User: The target is p2-like prophage tail protein X from Novispirillaceae, possibly one domain of it: MRTYAVDQDGIRLDRVVLDAYGTLAGAYEAVIEANPGLAGRIQALMAGDVVNLPSLPNPVQGAALPQRLFD

The starting binder is a nanobody: QVQLAETGGGLVQPGGARTLSCAASESIDSFFLIGWYRQAPGKPRELVAEISRSSLIFYGDSLKGRFTISRDNAANTVNLQMNNLAPEDTALYYCNAKRQTSSGTVEYWGQGTQVTVSS

Backbone model:
């Protein structure tokens, strides 16, 4: 499992996920589930947050429902 | 066609330091992630550190902050600074680069460079 230590306020979780996985599809929901304490701050993380980045088990990319913010 | 070339391996004393360098045959900005994995004999390959195109840094669980990754765009390299090396850091260190395609992530690997930490 990878981690990202947030080093500045205002980092968006979707940017972290896109950088970490190369796609939001299938990854964004998995990251939210692995980081329940961040759910209220996904638009603006805070310095000192640690984001857990689970290994995705297999390539069913795009299976998650599309989210309006990322279309 | 993508080639990754690791340099900087070798024998090091415990407590010592070493910098590994990965030179890529394409711009390092063409990959969404580029970084380092390692594999010790009889153990699974594990992530050491990787850096994104926008310079976010992701570390593997076991590294405890002794390692620092950076990009050198002028040299087109990604460098791993390893400090306070211990025998458990003995491994073959691989450069890895990731590119996203419509059918998933494509990974590219170097041949690896050996780092051996012994008294």
């Amino acid at each position: 499992m990878r981690t990202y230590a947030v080093d500045q306020d205002g980092i968006r979780l979707d940017r972290v996920v896109l950088d970490a996985y190369g796609t939001l599809a299938g990854a964004y929901e998995a990251v939210i589930e692995a980081n329940p304490g961040l759910a209220g701050r996904i638009q603006a993380l805070m310095a000192g947050d640690v984001v857990n980045l689970p290994s995705l088990p297999n390539p069913v990319q795009g299976a998650a429902l599309p989210q309006r913010l990322f279309d | 066609q993508v080639q990754l070339a690791e340099t900087g391996g070798g024998l090091v004393q415990p407590g010592g330091a070493r910098t590994l360098s990965c030179a890529a045959s394409e711009s390092i900005d063409s990959f969404f992630l580029i970084g380092w994995y390692r594999q010790a004999p009889g153990k699974p390959r594990e992530l050491v550190a990787e850096i994104s195109r926008s310079s976010l840094i992701f570390y593997g669980d076991s590294l405890k902050g002794r390692f620092t990754i950076s990009r050198d765009n002028a040299a087109n390299t990604v460098n791993l600074q390893m400090n306070n090396l211990a025998p458990e850091d003995t491994a073959l260190y691989y450069c890895n680069a990731k590119r996203q395609t419509s059918s998933g992530t494509v990974e590219y690997w170097g041949q690896g460079t050996q780092v051996t930490v012994s008294s």

Where do they meet?

Advisor: The binder's CDR2 lies across target strand residues Thr3, Tyr4 and Leu53 and helix residues Val16, Asp19 and Ala20. Its framework meets target Met1 and Arg2, while CDR1 and CDR3 approach target Gly22. Numbering is sequential along each chain, with no antibody scheme. All structures and binding effects here are computed, and none has been measured.

User: What happens with Ser52Arg, Leu56Ile and Tyr59Leu in CDR2?

Advisor: Ser52 hydrogen-bonds to target Asp19, Leu56 rests against target Tyr4, Val16 and Asp19, and Tyr59 pairs backbones with target Thr3. The variant ranks far lower than the start and cannot be placed reliably on the target. Arginine may be too bulky for the serine's space despite its complementary charge, but the mutations are not separated.

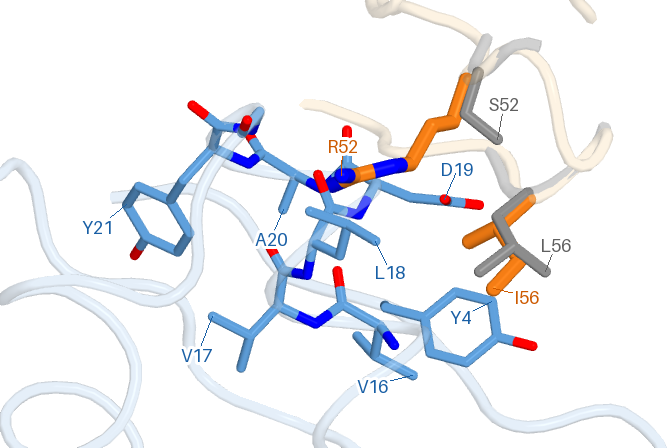
Leu56Ile and Ser52Arg overlaid on the earlier pose near target Tyr4, Val16 and Asp19, with old side chains gray, new ones orange and target residues blue. Only one of the repeated predictions is pictured each time, with dashes for its possible hydrogen bonds; only those that persist from model to model count as bonds in the text.

User: And Phe58Trp with Gly104Ile?

Advisor: Phe58 in CDR2 nestles among target Tyr4, Asp19, Ala20 and Leu53; Gly104 in CDR3 has no lasting contact. The predicted effect is negative. No dependable binding arrangement emerges, so crowding by the larger indole ring is only one possible cause.

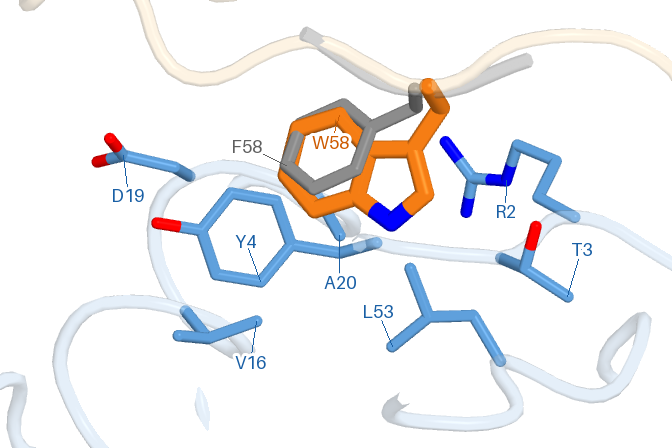
Phe58Trp overlaid on the earlier pose among target Tyr4, Asp19, Ala20 and Leu53.

User: What about Ser54Phe and Thr105Gln?

Advisor: Ser54 in CDR2 hydrogen-bonds to target Asp19, and Thr105 in CDR3 grazes target Tyr21. The pair is predicted to be neutral, so the start remains the running best. Phe54 leans on target Arg15 and Gln105 bonds to the backbone of target Tyr21, perhaps offsetting the lost serine bond.

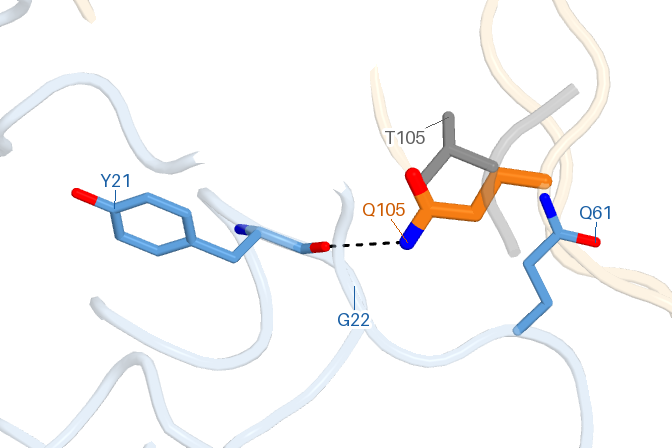
Thr105Gln beside target Tyr21, Gly22 and Gln61.

User: How does Gln100Arg fare alone?

Advisor: Gln100 in CDR3 lies against target Gly22. This variant ranks about level with the start. Arg100 also reaches target Thr23 but forms no salt bridge, which may be why its charge adds little.

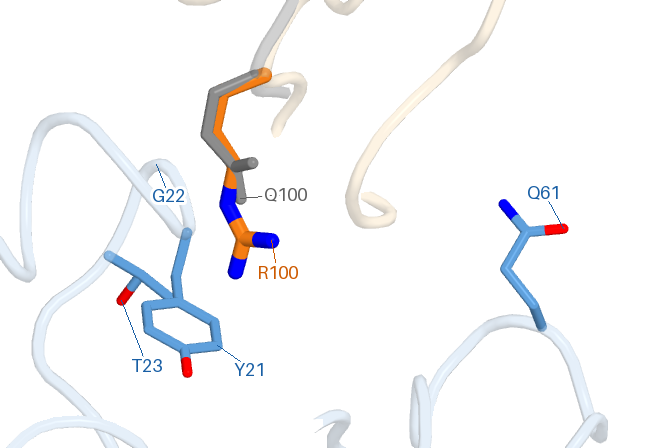
Gln100Arg near target Tyr21, Gly22 and Thr23.

User: What of Leu33Arg with Phe58Tyr?

Advisor: Leu33 in CDR1 touches target Ala20, which Phe58 also covers along with target Tyr4, Asp19 and Leu53. The variant is predicted to bind far more weakly, and its placement is uncertain. Both mutations bring polar groups to a largely nonpolar patch, where burying either could be costly.

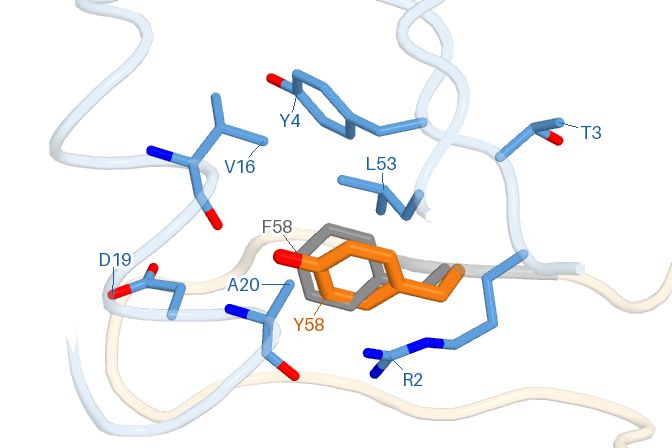
Phe58Tyr superimposed on the earlier pose near target Tyr4, Ala20 and Leu53.

User: And Phe32Tyr, Ser52Glu and Thr105Val together?

Advisor: Phe32 in CDR1 contacts target Tyr21 and Gly22, Ser52 bonds to target Asp19, and Thr105 skims target Tyr21. The combination is predicted to be severely damaging, with no trustworthy pose. Repulsion between Glu52 and target Asp19 is plausible, though crowding would fit the arginine variant too. Neither variant isolates position 52.

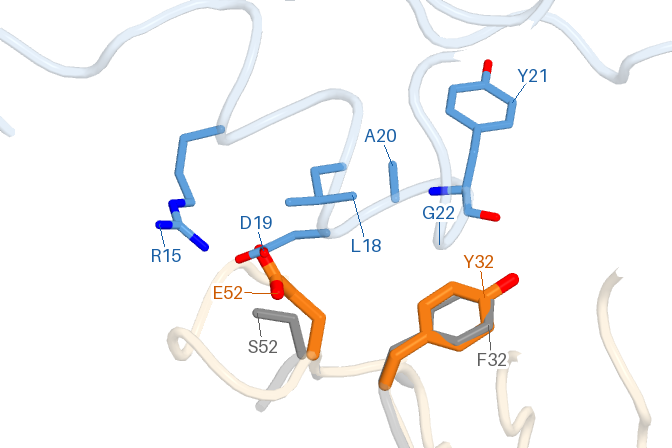
Phe32Tyr and Ser52Glu overlaid on the earlier pose near target Asp19, Tyr21 and Gly22.

User: What does Tyr59Lys do?

Advisor: Tyr59 makes a backbone-to-backbone hydrogen bond with target Thr3. The variant is predicted to bind much more tightly and becomes the running best, carrying Lys59 forward. Lysine keeps the same bond, so although the gain belongs to this mutation, the contacts do not explain it.

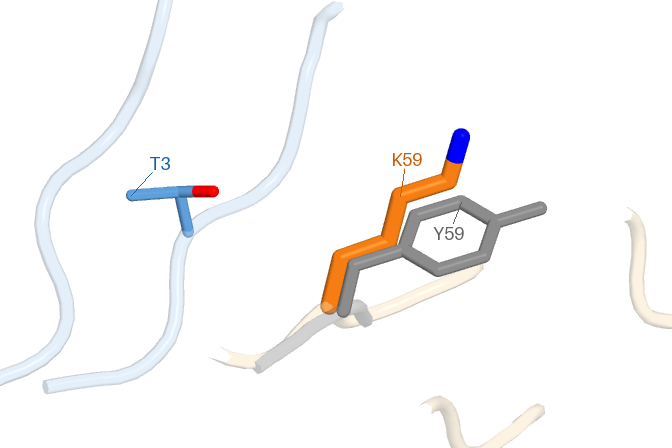
Tyr59Lys next to target Thr3.

User: On that background, what about Gln100Leu and Ser102Asp?

Advisor: Both sit in CDR3, where Gln100 now brushes target Tyr21 and Gly22, and Ser102 just reaches target Gln61 and Gly62. The mutations are predicted to be tolerated, without gain, and are not kept. Leu100 settles against target Gly22 while Asp102 finds no stable partner, suggesting that the original light contacts matter little.

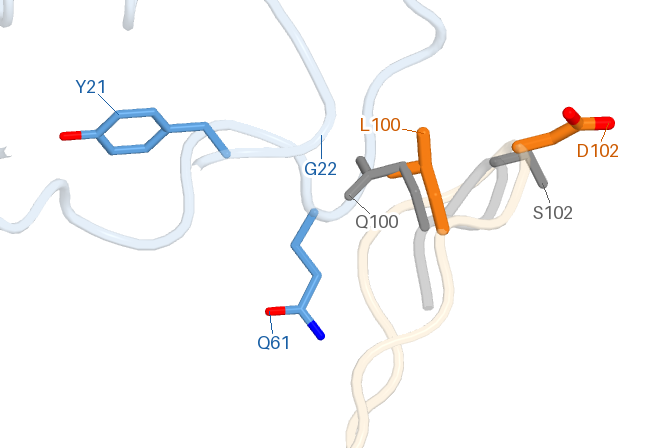
Gln100Leu and Ser102Asp with target Tyr21, Gly22 and Gln61.

User: And Phe58Asn?

Advisor: In the running best, Phe58 touches target Arg2, Tyr4, Asp19, Ala20 and Leu53. The mutation is predicted to be strongly deleterious, leaving the binder without a reliable position. A small polar amide probably cannot replace the ring's packing. Since the tryptophan and tyrosine variants also rank lower, albeit with other mutations, the site seems to suit phenylalanine's size and nonpolar edge.

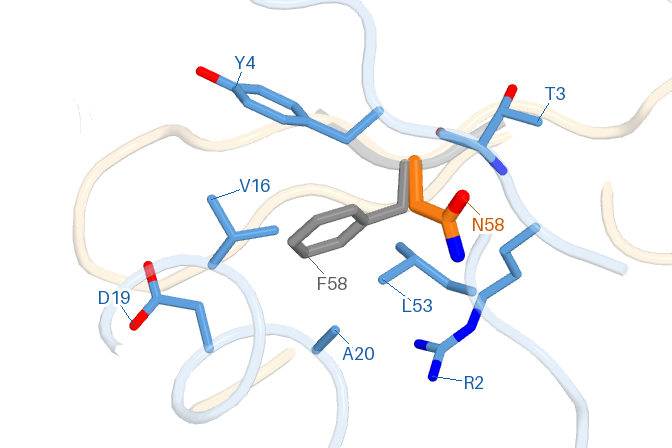
Phe58Asn superimposed on the earlier pose among target Arg2, Tyr4, Asp19, Ala20 and Leu53.

User: How about Leu56Asn with Gly104Phe?

Advisor: Leu56 covers target Tyr4, Val16 and Asp19, while Gly104 grazes target Gln61. This variant ranks lower. Asn56 hydrogen-bonds to target Tyr4 and Asp19 but loses target Val16, and Phe104 remains marginal. The new bonds may not repay the loss of nonpolar packing and the cost of stripping water from an amide.

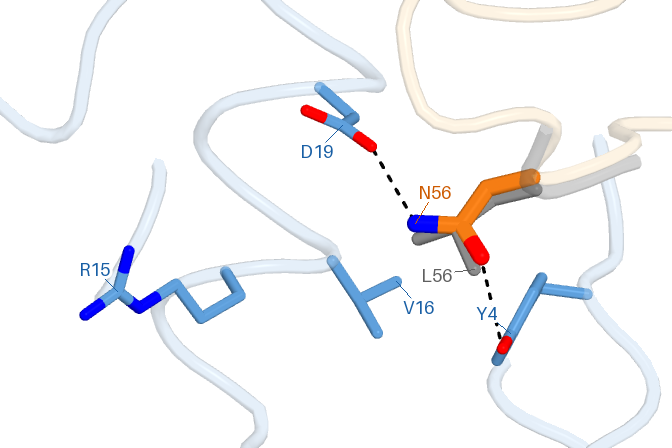
Leu56Asn near target Tyr4, Val16 and Asp19.

User: What follows from Glu50Gln and Leu56Phe?

Advisor: Glu50 in CDR2 forms a salt bridge with target Arg2, and Leu56 sits on target Tyr4, Val16 and Asp19. The pair is predicted to be beneficial, and both enter the running best. Gln50 hydrogen-bonds to target Arg2, while Phe56 keeps leucine's contacts and adds target Ile11 and Arg15. Binder Phe58 gains target Val16, though binder Asp61 loses a bond to the backbone of target Met1. Broader aromatic packing is a likely reason, but it is not isolated.

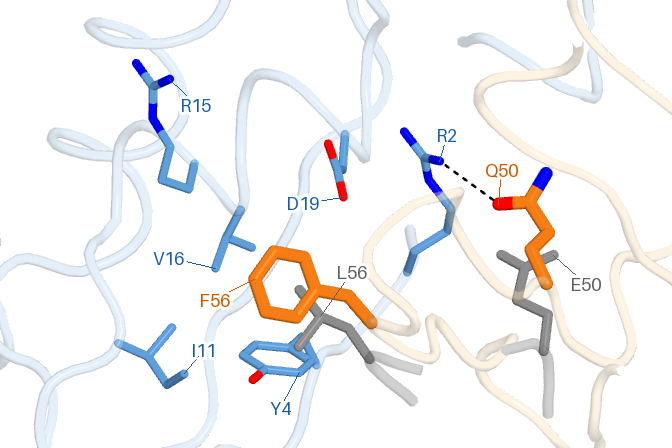
Leu56Phe and Glu50Gln with target Arg2, Tyr4, Ile11, Arg15 and Val16.

User: And Gln50Glu, Gln100His and Thr105Ile?

Advisor: Gln50 bonds to target Arg2, Gln100 meets target Gly22, and Thr105 lightly touches target Tyr21, Val60, Gln61 and Phe70. The predicted effect is positive, making this the running best. Glu50 restores the salt bridge, and His100 and Ile105 both rest against target Gly22. The binder shifts, parting Phe32 from target Tyr21 and Leu33 from target Ala20. Charge pairing and firmer CDR3 packing could each contribute.

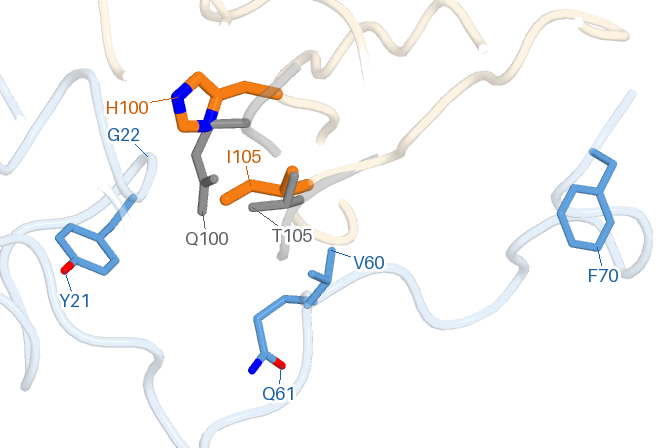
Thr105Ile and Gln100His near target Tyr21, Gly22, Val60, Gln61 and Phe70.

User: What about Phe56Leu with His100Leu?

Advisor: Phe56 spans target Tyr4, Ile11, Arg15, Val16 and Asp19; His100 contacts target Gly22. The variant is predicted to bind more weakly. Leu100 keeps its predecessor's contact, but Leu56 misses target Ile11 and Arg15. As the pose moves, Phe58 loses target Val16 and Ile105 loses target Gly22, while Phe32 regains target Tyr21. Reduced coverage at position 56 seems the likelier cause.

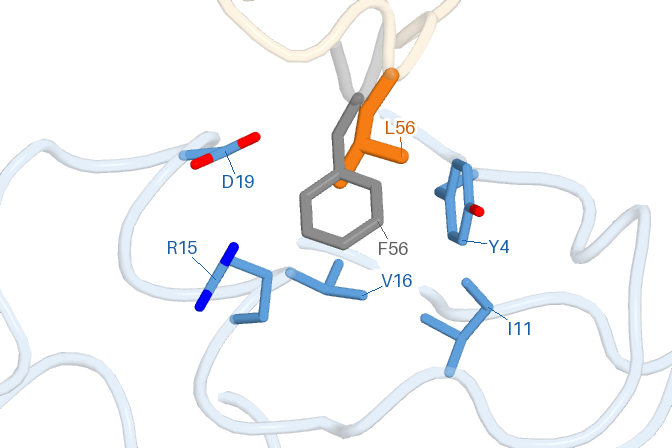
Phe56Leu among target Tyr4, Ile11, Arg15, Val16 and Asp19.

User: How does Ile57Asn fare?

Advisor: Ile57 in CDR2 has only glancing contact with target Thr3 and Tyr4. The mutation is predicted to be damaging. Asn57 is equally peripheral, and binder Phe32 and Leu33 regain target Tyr21 and Ala20, so the contacts offer no clear explanation. Isoleucine might help hold the strand between the two phenylalanines in shape.

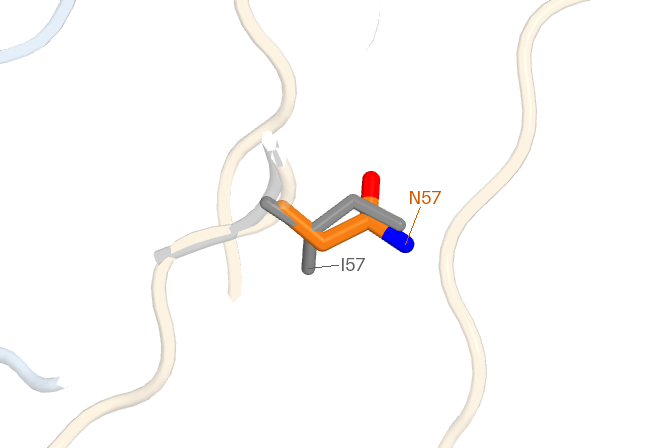
Ile57Asn, with the old binder overlaid on the new pose and no target residue near enough to draw.

User: And His100Leu with Ser103Asp?

Advisor: His100 lies on target Gly22, while Ser103 in CDR3 has no consistent partner. The ranking is essentially unchanged, so the running best stays. Leu100 retains target Gly22 and Asp103 brushes target Gln61. In a shifted pose, target Asp19 gains packing from binder Phe32 and a bond from the backbone of binder Ser54, while Ile105 leaves target Gly22. Leucine's apparent acceptability here points further toward Phe56Leu as the cause of the earlier loss.

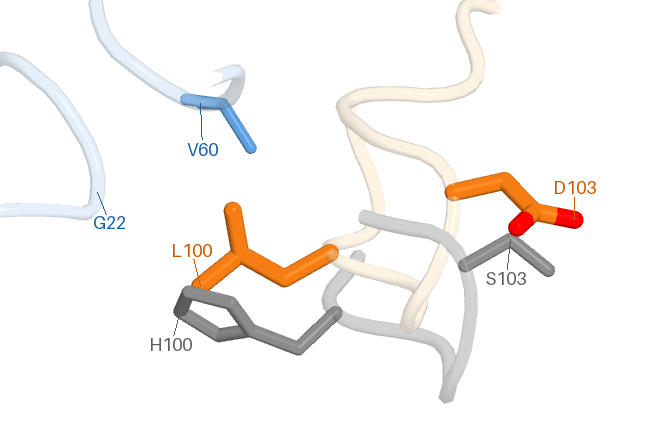
Ser103Asp and His100Leu with target Gly22 and Val60.

User: What if Phe32Trp accompanies His100Leu and Ser103Asp?

Advisor: Phe32 and His100 both touch target Gly22, and Ser103 lacks a steady contact. The trio is predicted to be neutral and is not retained. Trp32 bonds to the backbone of target Asp19 and covers target Tyr21 and Gly22, Leu100 skims target Gly22 and Ala63, and Asp103 stays unpaired. The binder again shifts, gaining the Ser54 backbone bond and losing the Ile105 contact, so gains and losses may cancel.

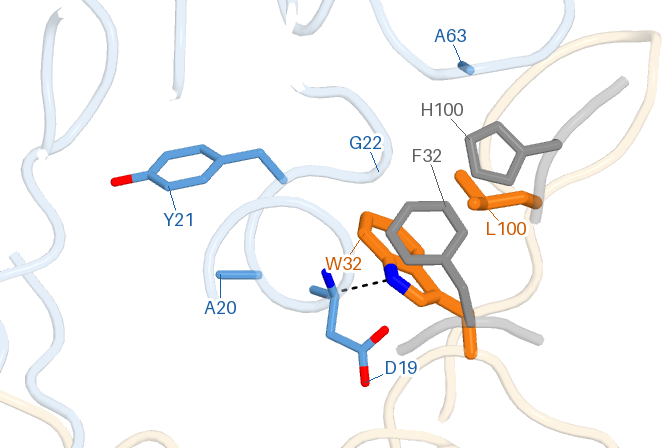
Phe32Trp and His100Leu near target Asp19, Tyr21, Gly22 and Ala63.

User: Which design is best overall?

Advisor: It carries Leu56Phe, Tyr59Lys, Gln100His and Thr105Ile, with Glu50 restored. It ranks far higher than the start, and its interface is predicted with confidence.

Its sequence is: QVQLAETGGGLVQPGGARTLSCAASESIDSFFLIGWYRQAPGKPRELVAEISRSSFIFKGDSLKGRFTISRDNAANTVNLQMNNLAPEDTALYYCNAKRHTSSGIVEYWGQGTQVTVSS

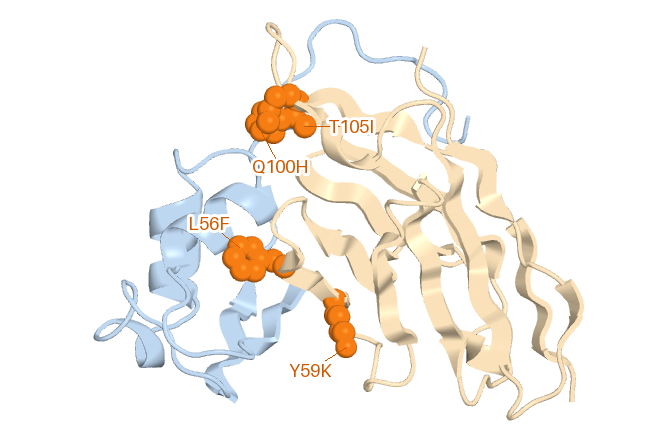
The final complex, with the target pale blue, the binder pale orange and side chains that differ from the start as orange spheres.

User: What does this target want from a binder?

Advisor: The predictions favor an interface carried by CDR2, with phenylalanines at 56 and 58 covering the target surface formed by Tyr4, Ile11, Arg15, Val16, Asp19, Ala20 and Leu53. Around them, a small serine at 52 bonds to target Asp19 and glutamate at 50 pairs with target Arg2, although glutamine also appears workable. Lysine at 59 is strongly favored over tyrosine, and isoleucine at 57 over asparagine, for reasons the contacts do not reveal.

Binder positions 54, 100, 102 and 103 look more permissive. His100 and Ile105 provide packing on target Gly22, though neither has a separately established benefit. The predictions argue against replacing Phe58 and against smaller or polar side chains at 56. Less certainly, because those mutations come in combinations, they also disfavor long charged side chains at 52 and arginine at 33.